Client: The target is small ribosomal subunit protein bS6 from Candidatus Blackburnbacteria.

Target sequence: MRQYELTTVLAGDITDAQQKKFTDKLEKLVGSLGGNVEKTDFWGKKTLAYSIKKSTSGVYYSLSVNLPEDQASVLNREVELDEEVLRHLLVVSEGKLQAPNSKKQTKEERIEEQPKRERKTTKKTK

Starting minibinder sequence: GLLREAAEMVFRFLTHGSPEELEALLARFESILNGGGLSPSERRTIESAIEIAREALEAARRQ

Folding the sequences together gives this model.
Amino acid sequence: MRQYELTTVLAGDITDAQQKKFTDKLEKLVGSLGGNVEKTDFWGKKTLAYSIKKSTSGVYYSLSVNLPEDQASVLNREVELDEEVLRHLLVVSEGKLQAPNSKKQTKEERIEEQPKRERKTTKKTK
Amino acid sequence: GLLREAAEMVFRFLTHGSPEELEALLARFESILNGGGLSPSERRTIESAIEIAREALEAARRQ
């Protein structure tokens, strides 16, 4: 079981309903593969520097996922096949330091990268 | 670390990268890939990032 971060860029004209279908599909898929989605971050809609499949903007989602290593290729392929996904990247998380899901509260967004202490420690210790 | 930074750079370039920056990024990813020490999953991640960056570069050059 490894931690992954799945970053996806969805077609810029995707509707809110289609976005929910996408995130729901991923949650079910990951669960069926023996994992779970820990967090889904909406990064917003952004103008693309270059057109992709005739889209000039994209809707960005980043998902933190726990998944058996031998299932990562299955998840990757299923995301690749989704027609609304312009681009995606499945990255092994560094998964070290503190638990990112400590008492999650509304006033802080950086649960996953907090008080840790390496180079970001240079940021937060100062 | 390195793989997460690579992913962030790839997606940043989709919003405001130049062909020159994409070419530099590709060289960097290829260096990482050739350096070894990656798990099969990590290797697949870098290969996917390379594919994305190449497609973005080609699309930028056609415009």
């Amino acid at each position: 079981m490894r931690q992954y971060e799945l970053t996806t860029v969805l077609a810029g004209d995707i509707t809110d309903a289609q976005q929910k279908k996408f995130t729901d599909k991923l949650e079910k898929l990951v669960g069926s593969l023996g994992g779970n989605v820990e967090k889904t971050d909406f990064w917003g809609k952004k103008t693309l520097a270059y057109s992709i499949k005739k889209s000039t903007s994209g809707v960005y989602y980043s998902l933190s996922v726990n998944l058996p290593e031998d299932q990562a290729s299955v998840l990757n392929r299923e995301v690749e096949l989704d027609e609304e996904v312009l681009r995606h990247l499945l990255v092994v998380s560094e998964g070290k330091l503190q638990a990112p899901n400590s008492k999650k509260q509304t006033k802080e967004e950086r649960i996953e990268e907090q008080p840790k202490r390496e180079r970001k420690t240079t940021k937060k210790t100062k | 670390g390195l793989l997460r930074e690579a992913a962030e750079m790839v997606f940043r370039f989709l919003t405001h990268g130049s062909p020159e920056e994409l070419e530099a990024l590709l060289a960097r990813f290829e260096s990482i890939l050739n350096g070894g020490g990656l798990s099969p999953s990590e290797r697949r991640t870098i290969e996917s990032a390379i594919e994305i960056a190449r497609e973005a570069l080609e699309a930028a050059r056609r415009q």

Consultant: All structures and binding outcomes discussed here are computed predictions, not measurements.

Client: Does G1S+T15E weaken or strengthen the binder's grip on the target?

Consultant: It strengthens the predicted grip, and this version becomes the current lead. The starting design has no reliably placed binding pose. Now E15, in the binder's first helix, lies against target K46 and forms a salt bridge with it, while S1 makes no consistent contact. The new charge pair is the likelier cause, though the swaps are not tested separately.

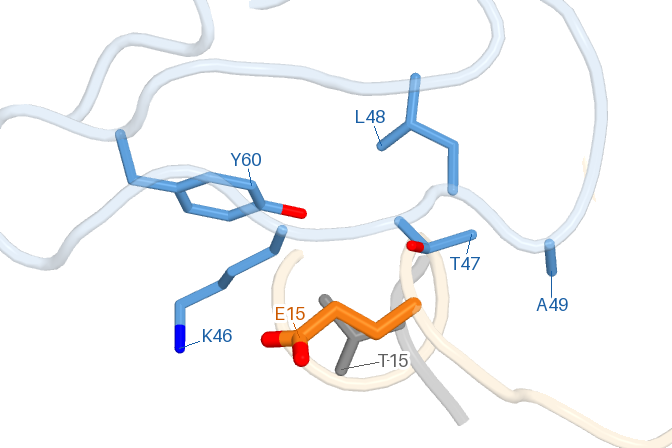
T15E near target K46, A49 and Y60, with the old binder overlaid on the new pose, the old side chain gray, the new one orange and target residues blue. These views use one predicted model apiece and draw its polar contacts as dashes; the discussion ignores those that don't recur across predictions.

Client: Is H16W+A56V a gain-of-affinity change?

Consultant: No, predicted affinity falls sharply, so the lead stands. In the lead, loop residue H16 grazes target A49, and A56 in the third helix rests against target Y50. The variant has no dependable pose. Both swaps add bulk near the same target loop, so crowding is plausible, but either could be responsible.

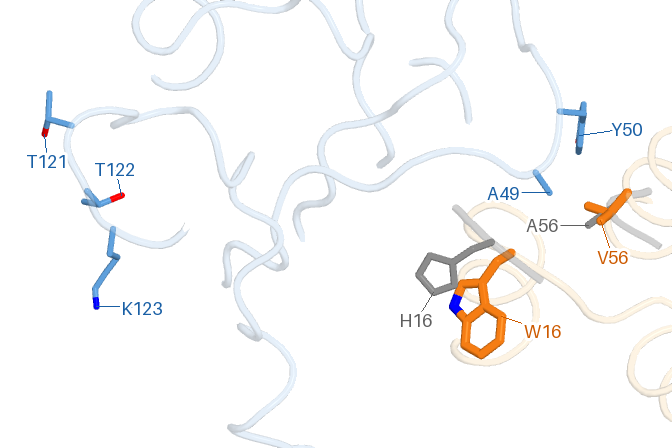
H16W+A56V, with target residues including A49 and Y50.

Client: State whether P19M+I52M+Q63S is favourable or unfavourable for binding.

Consultant: Strongly unfavourable in the prediction, and the swaps are dropped. Of these binder residues, only I52 in the third helix has a steady contact, against target R87. P19 in the second helix and Q63 at the tail have none. Flexible methionine may fit less well than branched isoleucine, but the variant cannot be placed with confidence, so the cause stays open.

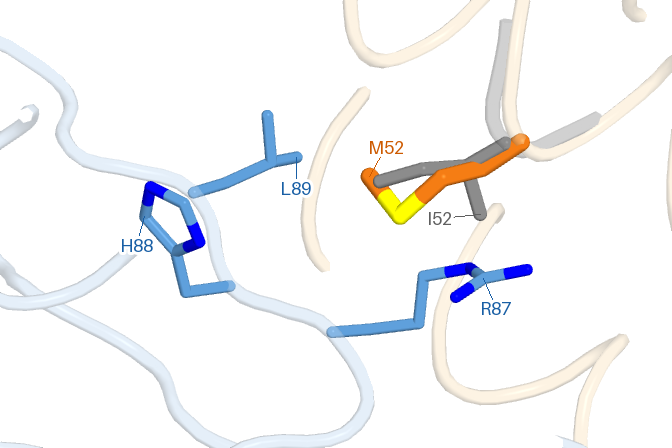
Binder I52M beside target R87, H88 and L89.

Client: Does R4V+H16Q+T45W bring about stronger binding than the current lead?

Consultant: No, modelled binding weakens greatly, and no clear pose remains. In the lead, R4 in the first helix brushes target V91 and S93, H16 brushes target A49, and T45 in the third helix hydrogen-bonds to the backbone of target L90. Tryptophan replaces that small hydroxyl-bearing side chain with a large ring system, which may not fit, although the other swaps could contribute.

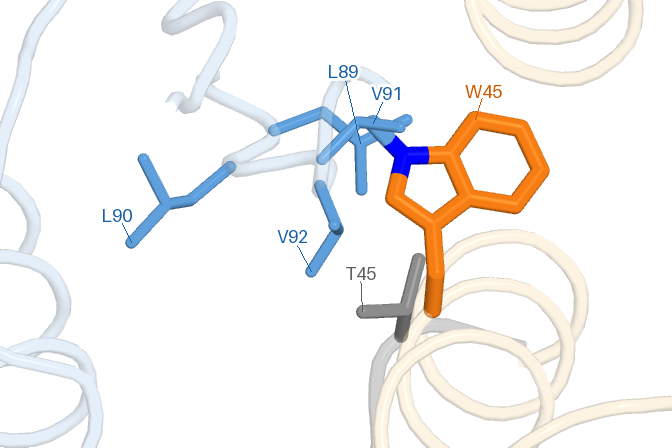
T45W beside target L89, L90, V91 and V92.

Client: Does F13M+A56D make this a better or a worse binder?

Consultant: A much better binder by prediction, and the new lead. Where A56 simply touched target Y50, D56 also hydrogen-bonds to it and forms a salt bridge with target R87. In the first helix, F13 only skimmed target A49, whereas M13 makes a backbone hydrogen bond to target Y50.

Elsewhere, binder L22 and A60 settle against target Y50 and binder L3 meets target V91, though binder F11 loses touch with target R87. Aspartate seems well suited to a spot between a tyrosine and an arginine, but the credit belongs to the pair of swaps.

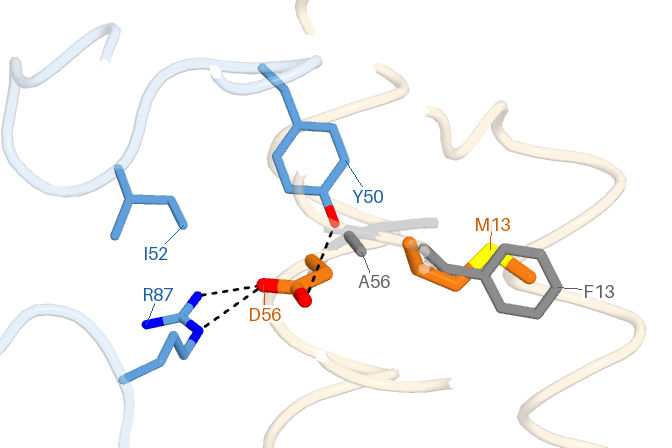
F13M+A56D with target Y50, I52 and R87.

Client: Imagine a version that differs from the current lead only by F11Y+L22E. How would its affinity compare?

Consultant: Its expected affinity is far lower. The lead's F11, in the first helix, nestles among target T7, V9, Y60, H88 and L89, and L22 in the second helix leans on target Y50. The variant has no convincing pose. Burying an added hydroxyl or a charge is costly without a polar partner, which could apply at either site.

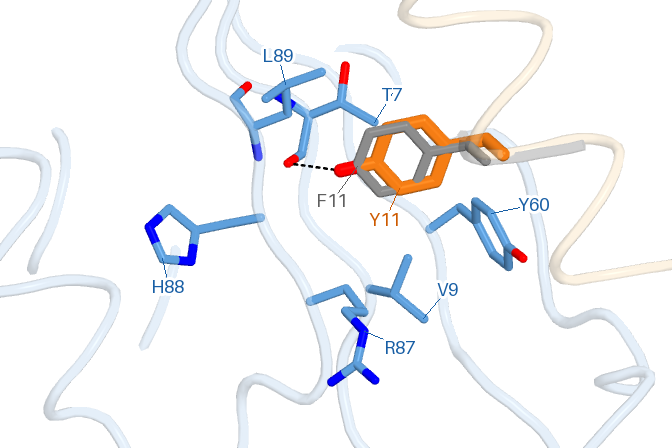
F11Y among target T7, V9, Y60, H88 and L89.

Client: Does F11L+S39E tighten or loosen the grip?

Consultant: It loosens the predicted grip considerably. Of the target residues that F11 reaches, the smaller L11 keeps only T7. Binder loop residue S39 had no regular partner, while E39 gains a salt bridge with target R2 but sits near the like charge of target E69. Lost packing probably matters, and repulsion may offset the new bridge.

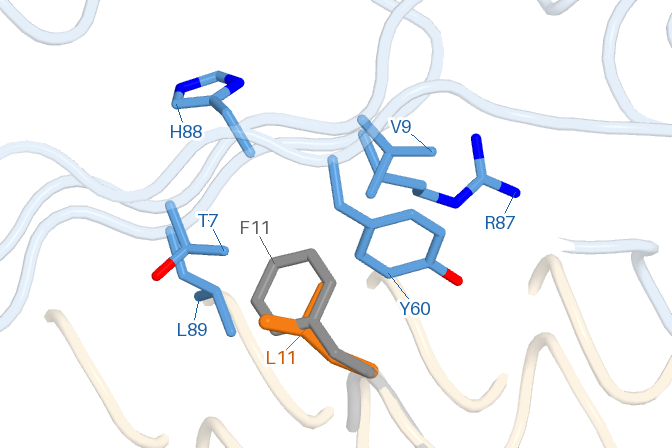
F11L with target T7, V9, Y60, H88 and L89.

Client: Does F11Q+L14Y give a gain in affinity?

Consultant: No, computed affinity drops steeply, with no trustworthy pose. The lead's L14, in the first helix, sits against target Y50 and R87 and shares a backbone-to-backbone hydrogen bond with target A49. Tyrosine may be too large there, and glutamine puts a polar amide in place of the well-packed F11 ring. This round cannot separate those effects.

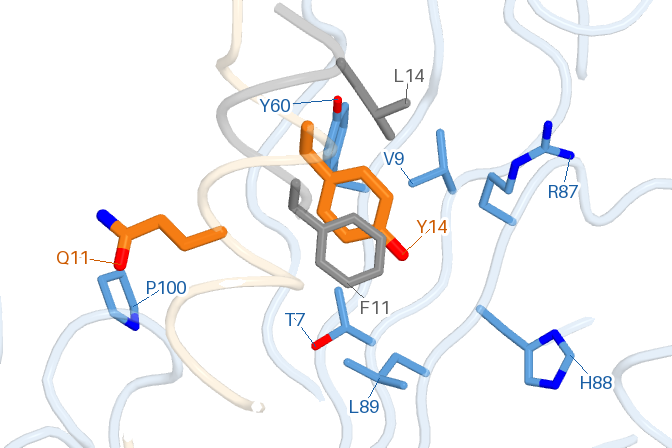
F11Q+L14Y with target T7, V9, Y60, R87, H88 and L89.

Client: Is F11M+D56N favourable or unfavourable for binding?

Consultant: Very unfavourable, as modelled. Binder M11 reaches target T7, R87, H88 and L89, but misses V9 and Y60. Neutral N56 has a hydrogen bond to target R87 in place of the salt bridge, and lets go of target Y50.

Binder A7 gains contact with target L89, but binder L3 parts from target V91, and binder M13 and L14 lose their links to target Y50. Both the ring's shape and the aspartate's charge may matter, and the lead keeps both.

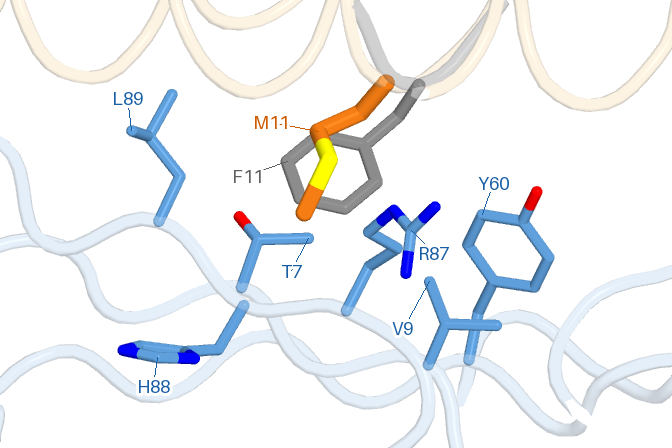
F11M with target T7, V9, Y60, R87, H88 and L89.

Client: Does I52M+D56N give stronger binding than the current lead?

Consultant: No, predicted binding is much weaker. Binder M52 lies against target R87 just as isoleucine did. N56 still touches target Y50 but no longer hydrogen-bonds to it, and again trades the salt bridge with target R87 for a hydrogen bond. That suggests the carboxylate matters, although I52M also appears in an earlier losing round and may share the blame.

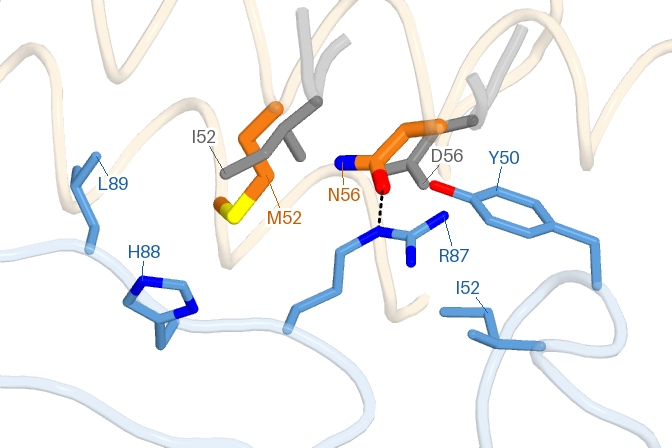
Binder I52M+D56N with target Y50, I52, R87, H88 and L89.

Client: Would you assess E15G+L22R as a better or a worse binder?

Consultant: A far worse one in the prediction, without a well-defined pose. Glycine removes the side chain that pairs with target K46 and tends to loosen helices. Arginine puts a long, charged group where binder L22 meets target Y50. Both charges tried at position 22 accompany losses, consistent with a nonpolar preference, but neither is tried alone.

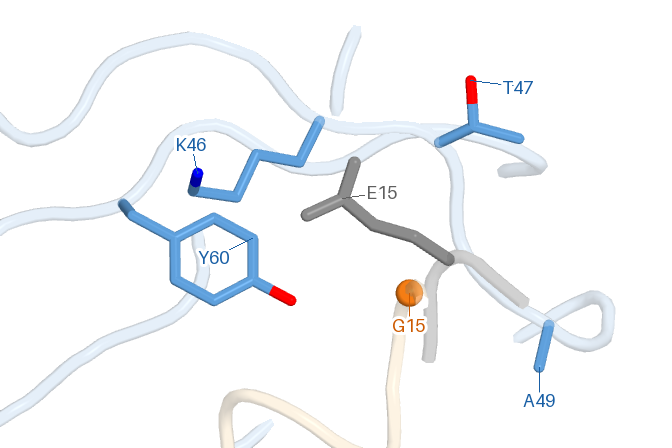
E15G near target K46, T47, A49 and Y60.

Client: Suppose only L2F+L3N separates a variant from the current lead. How does its affinity compare?

Consultant: Predicted affinity is higher, and both swaps carry forward. Near the start of the first helix, N3 preserves leucine's contact with target V91 and adds a hydrogen bond to the backbone of target V92. A small amide is a natural partner for exposed backbone on a strand, which may explain the gain. Binder position 2 has no stable contact before or after, though an indirect contribution is possible.

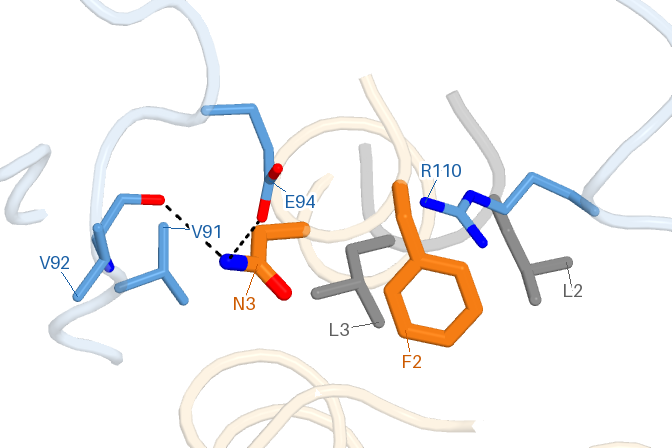
L2F+L3N near target V91, V92 and E94, with the old binder overlaid on the new pose.

Client: Does N3I+Q63E weaken or strengthen the grip?

Consultant: It weakens the modelled grip markedly, so the lead is unchanged. I3 loses the hydrogen bond to target V92 and hardly reaches target V91. At the tail, E63 keeps glutamine's contact with target Y50 and bonds to the backbone of target S51, while binder I52 gains contact with target R87. Since the loss comes despite those additions, removing the N3 amide is the likelier cause.

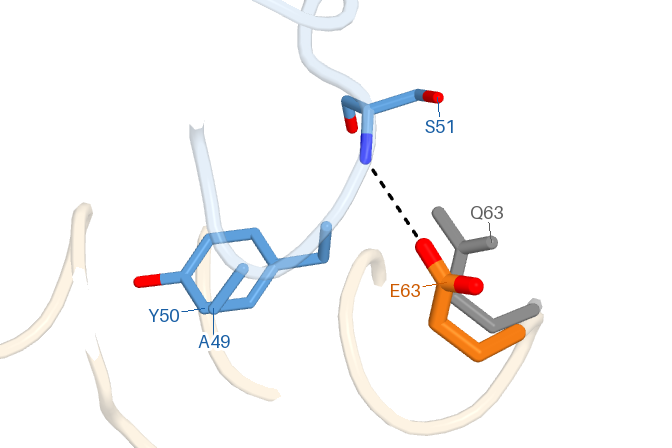
Q63E beside target A49, Y50 and S51.

Client: Is E42L+A60T an affinity-raising change?

Consultant: No, expected affinity is greatly reduced, and the pose becomes uncertain. Both positions are in the binder's third helix. E42 lies near the negative charge of target E94, so removing it might have relieved repulsion. A60 sits against target Y50, where branched threonine may crowd the ring or suit the helix less well. The contacts do not settle the cause.

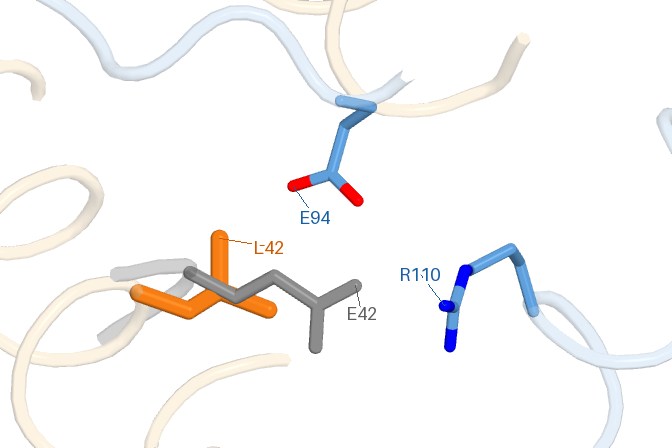
E42L with target E94 and R110, the variant overlaid on the earlier design's pose.

Client: State whether S31R+G35A+A59L favours or disfavours binding.

Consultant: It favours predicted binding, and the trio joins the lead. In the third helix, A59 touched only target Y50, while the longer L59 also reaches target I52, extending the nonpolar contact along that loop. Binder positions 31 and 35, in the second helix, have no steady target partner in either version. Arginine and alanine favour helices more than serine and glycine do, so they may help by steadying the fold.

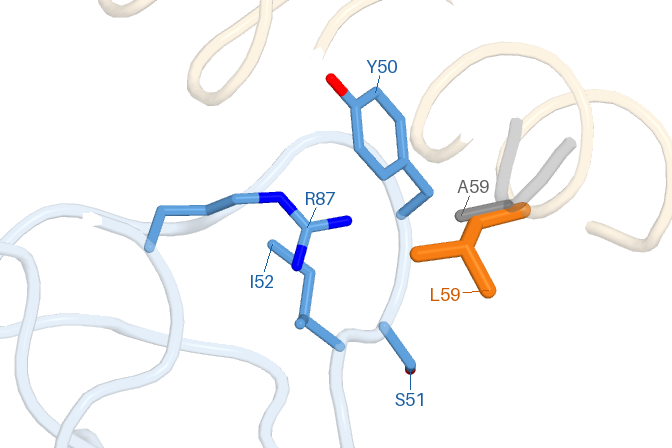
A59L with target Y50, S51, I52 and R87.

Client: Does L14P+I32Y produce stronger binding than the current lead?

Consultant: No, computed binding is far weaker, and neither swap is kept. P14 retains the backbone bond with target A49 and the contact with target Y50, but exchanges target R87 for target I52. The binder shifts, separating its S1 from target E94 and its own I52 from target L89. Proline may distort the first helix. Position 32, in the second helix, makes no lasting target contact either way, but tyrosine there could disturb the fold.

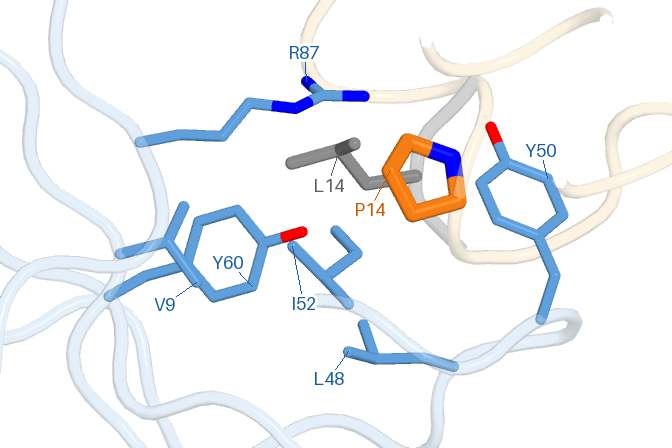
L14P with target V9, L48, Y50, I52, Y60 and R87.

Client: Which design comes out best overall?

Consultant: The one combining G1S+T15E, F13M+A56D, L2F+L3N and S31R+G35A+A59L. It is predicted to bind far better than the start, with a confidently modelled interface.

Its sequence: SFNREAAEMVFRMLEHGSPEELEALLARFERILNAGGLSPSERRTIESAIEIAREDLELARRQ

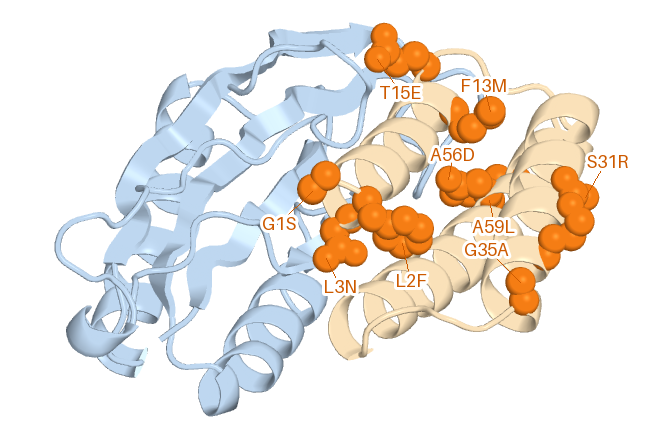
The whole final complex, with the target pale blue, the binder pale orange and side chains that differ from the start as orange spheres.

Client: What does this target want from a binder?

Consultant: The predictions favour a binder that surrounds target Y50 with nonpolar side chains, here L14, L22, L59 and A60, while M13 and L14 hold that loop through backbone hydrogen bonds. They favour aspartate at binder position 56, linking target Y50 and R87, with binder E55 also pairing with that arginine.

On the target's strands, they favour phenylalanine at binder position 11 to cover the patch of T7, V9, Y60, H88 and L89, and asparagine at position 3 to bond with the backbone of target V92. Binder R4 pairs with target E5, and the small T45 rests on target V91. Glutamate at binder position 15 stays against target K46, although its earlier salt bridge is absent from the final model.

The predictions disfavour variants that replace binder F11, neutralise D56, remove the N3 amide, put a charge at 22, bring proline to 14 or glycine to 15, or add bulk at 45 or 60. Every round combines swaps, so these preferences for single positions remain inferences.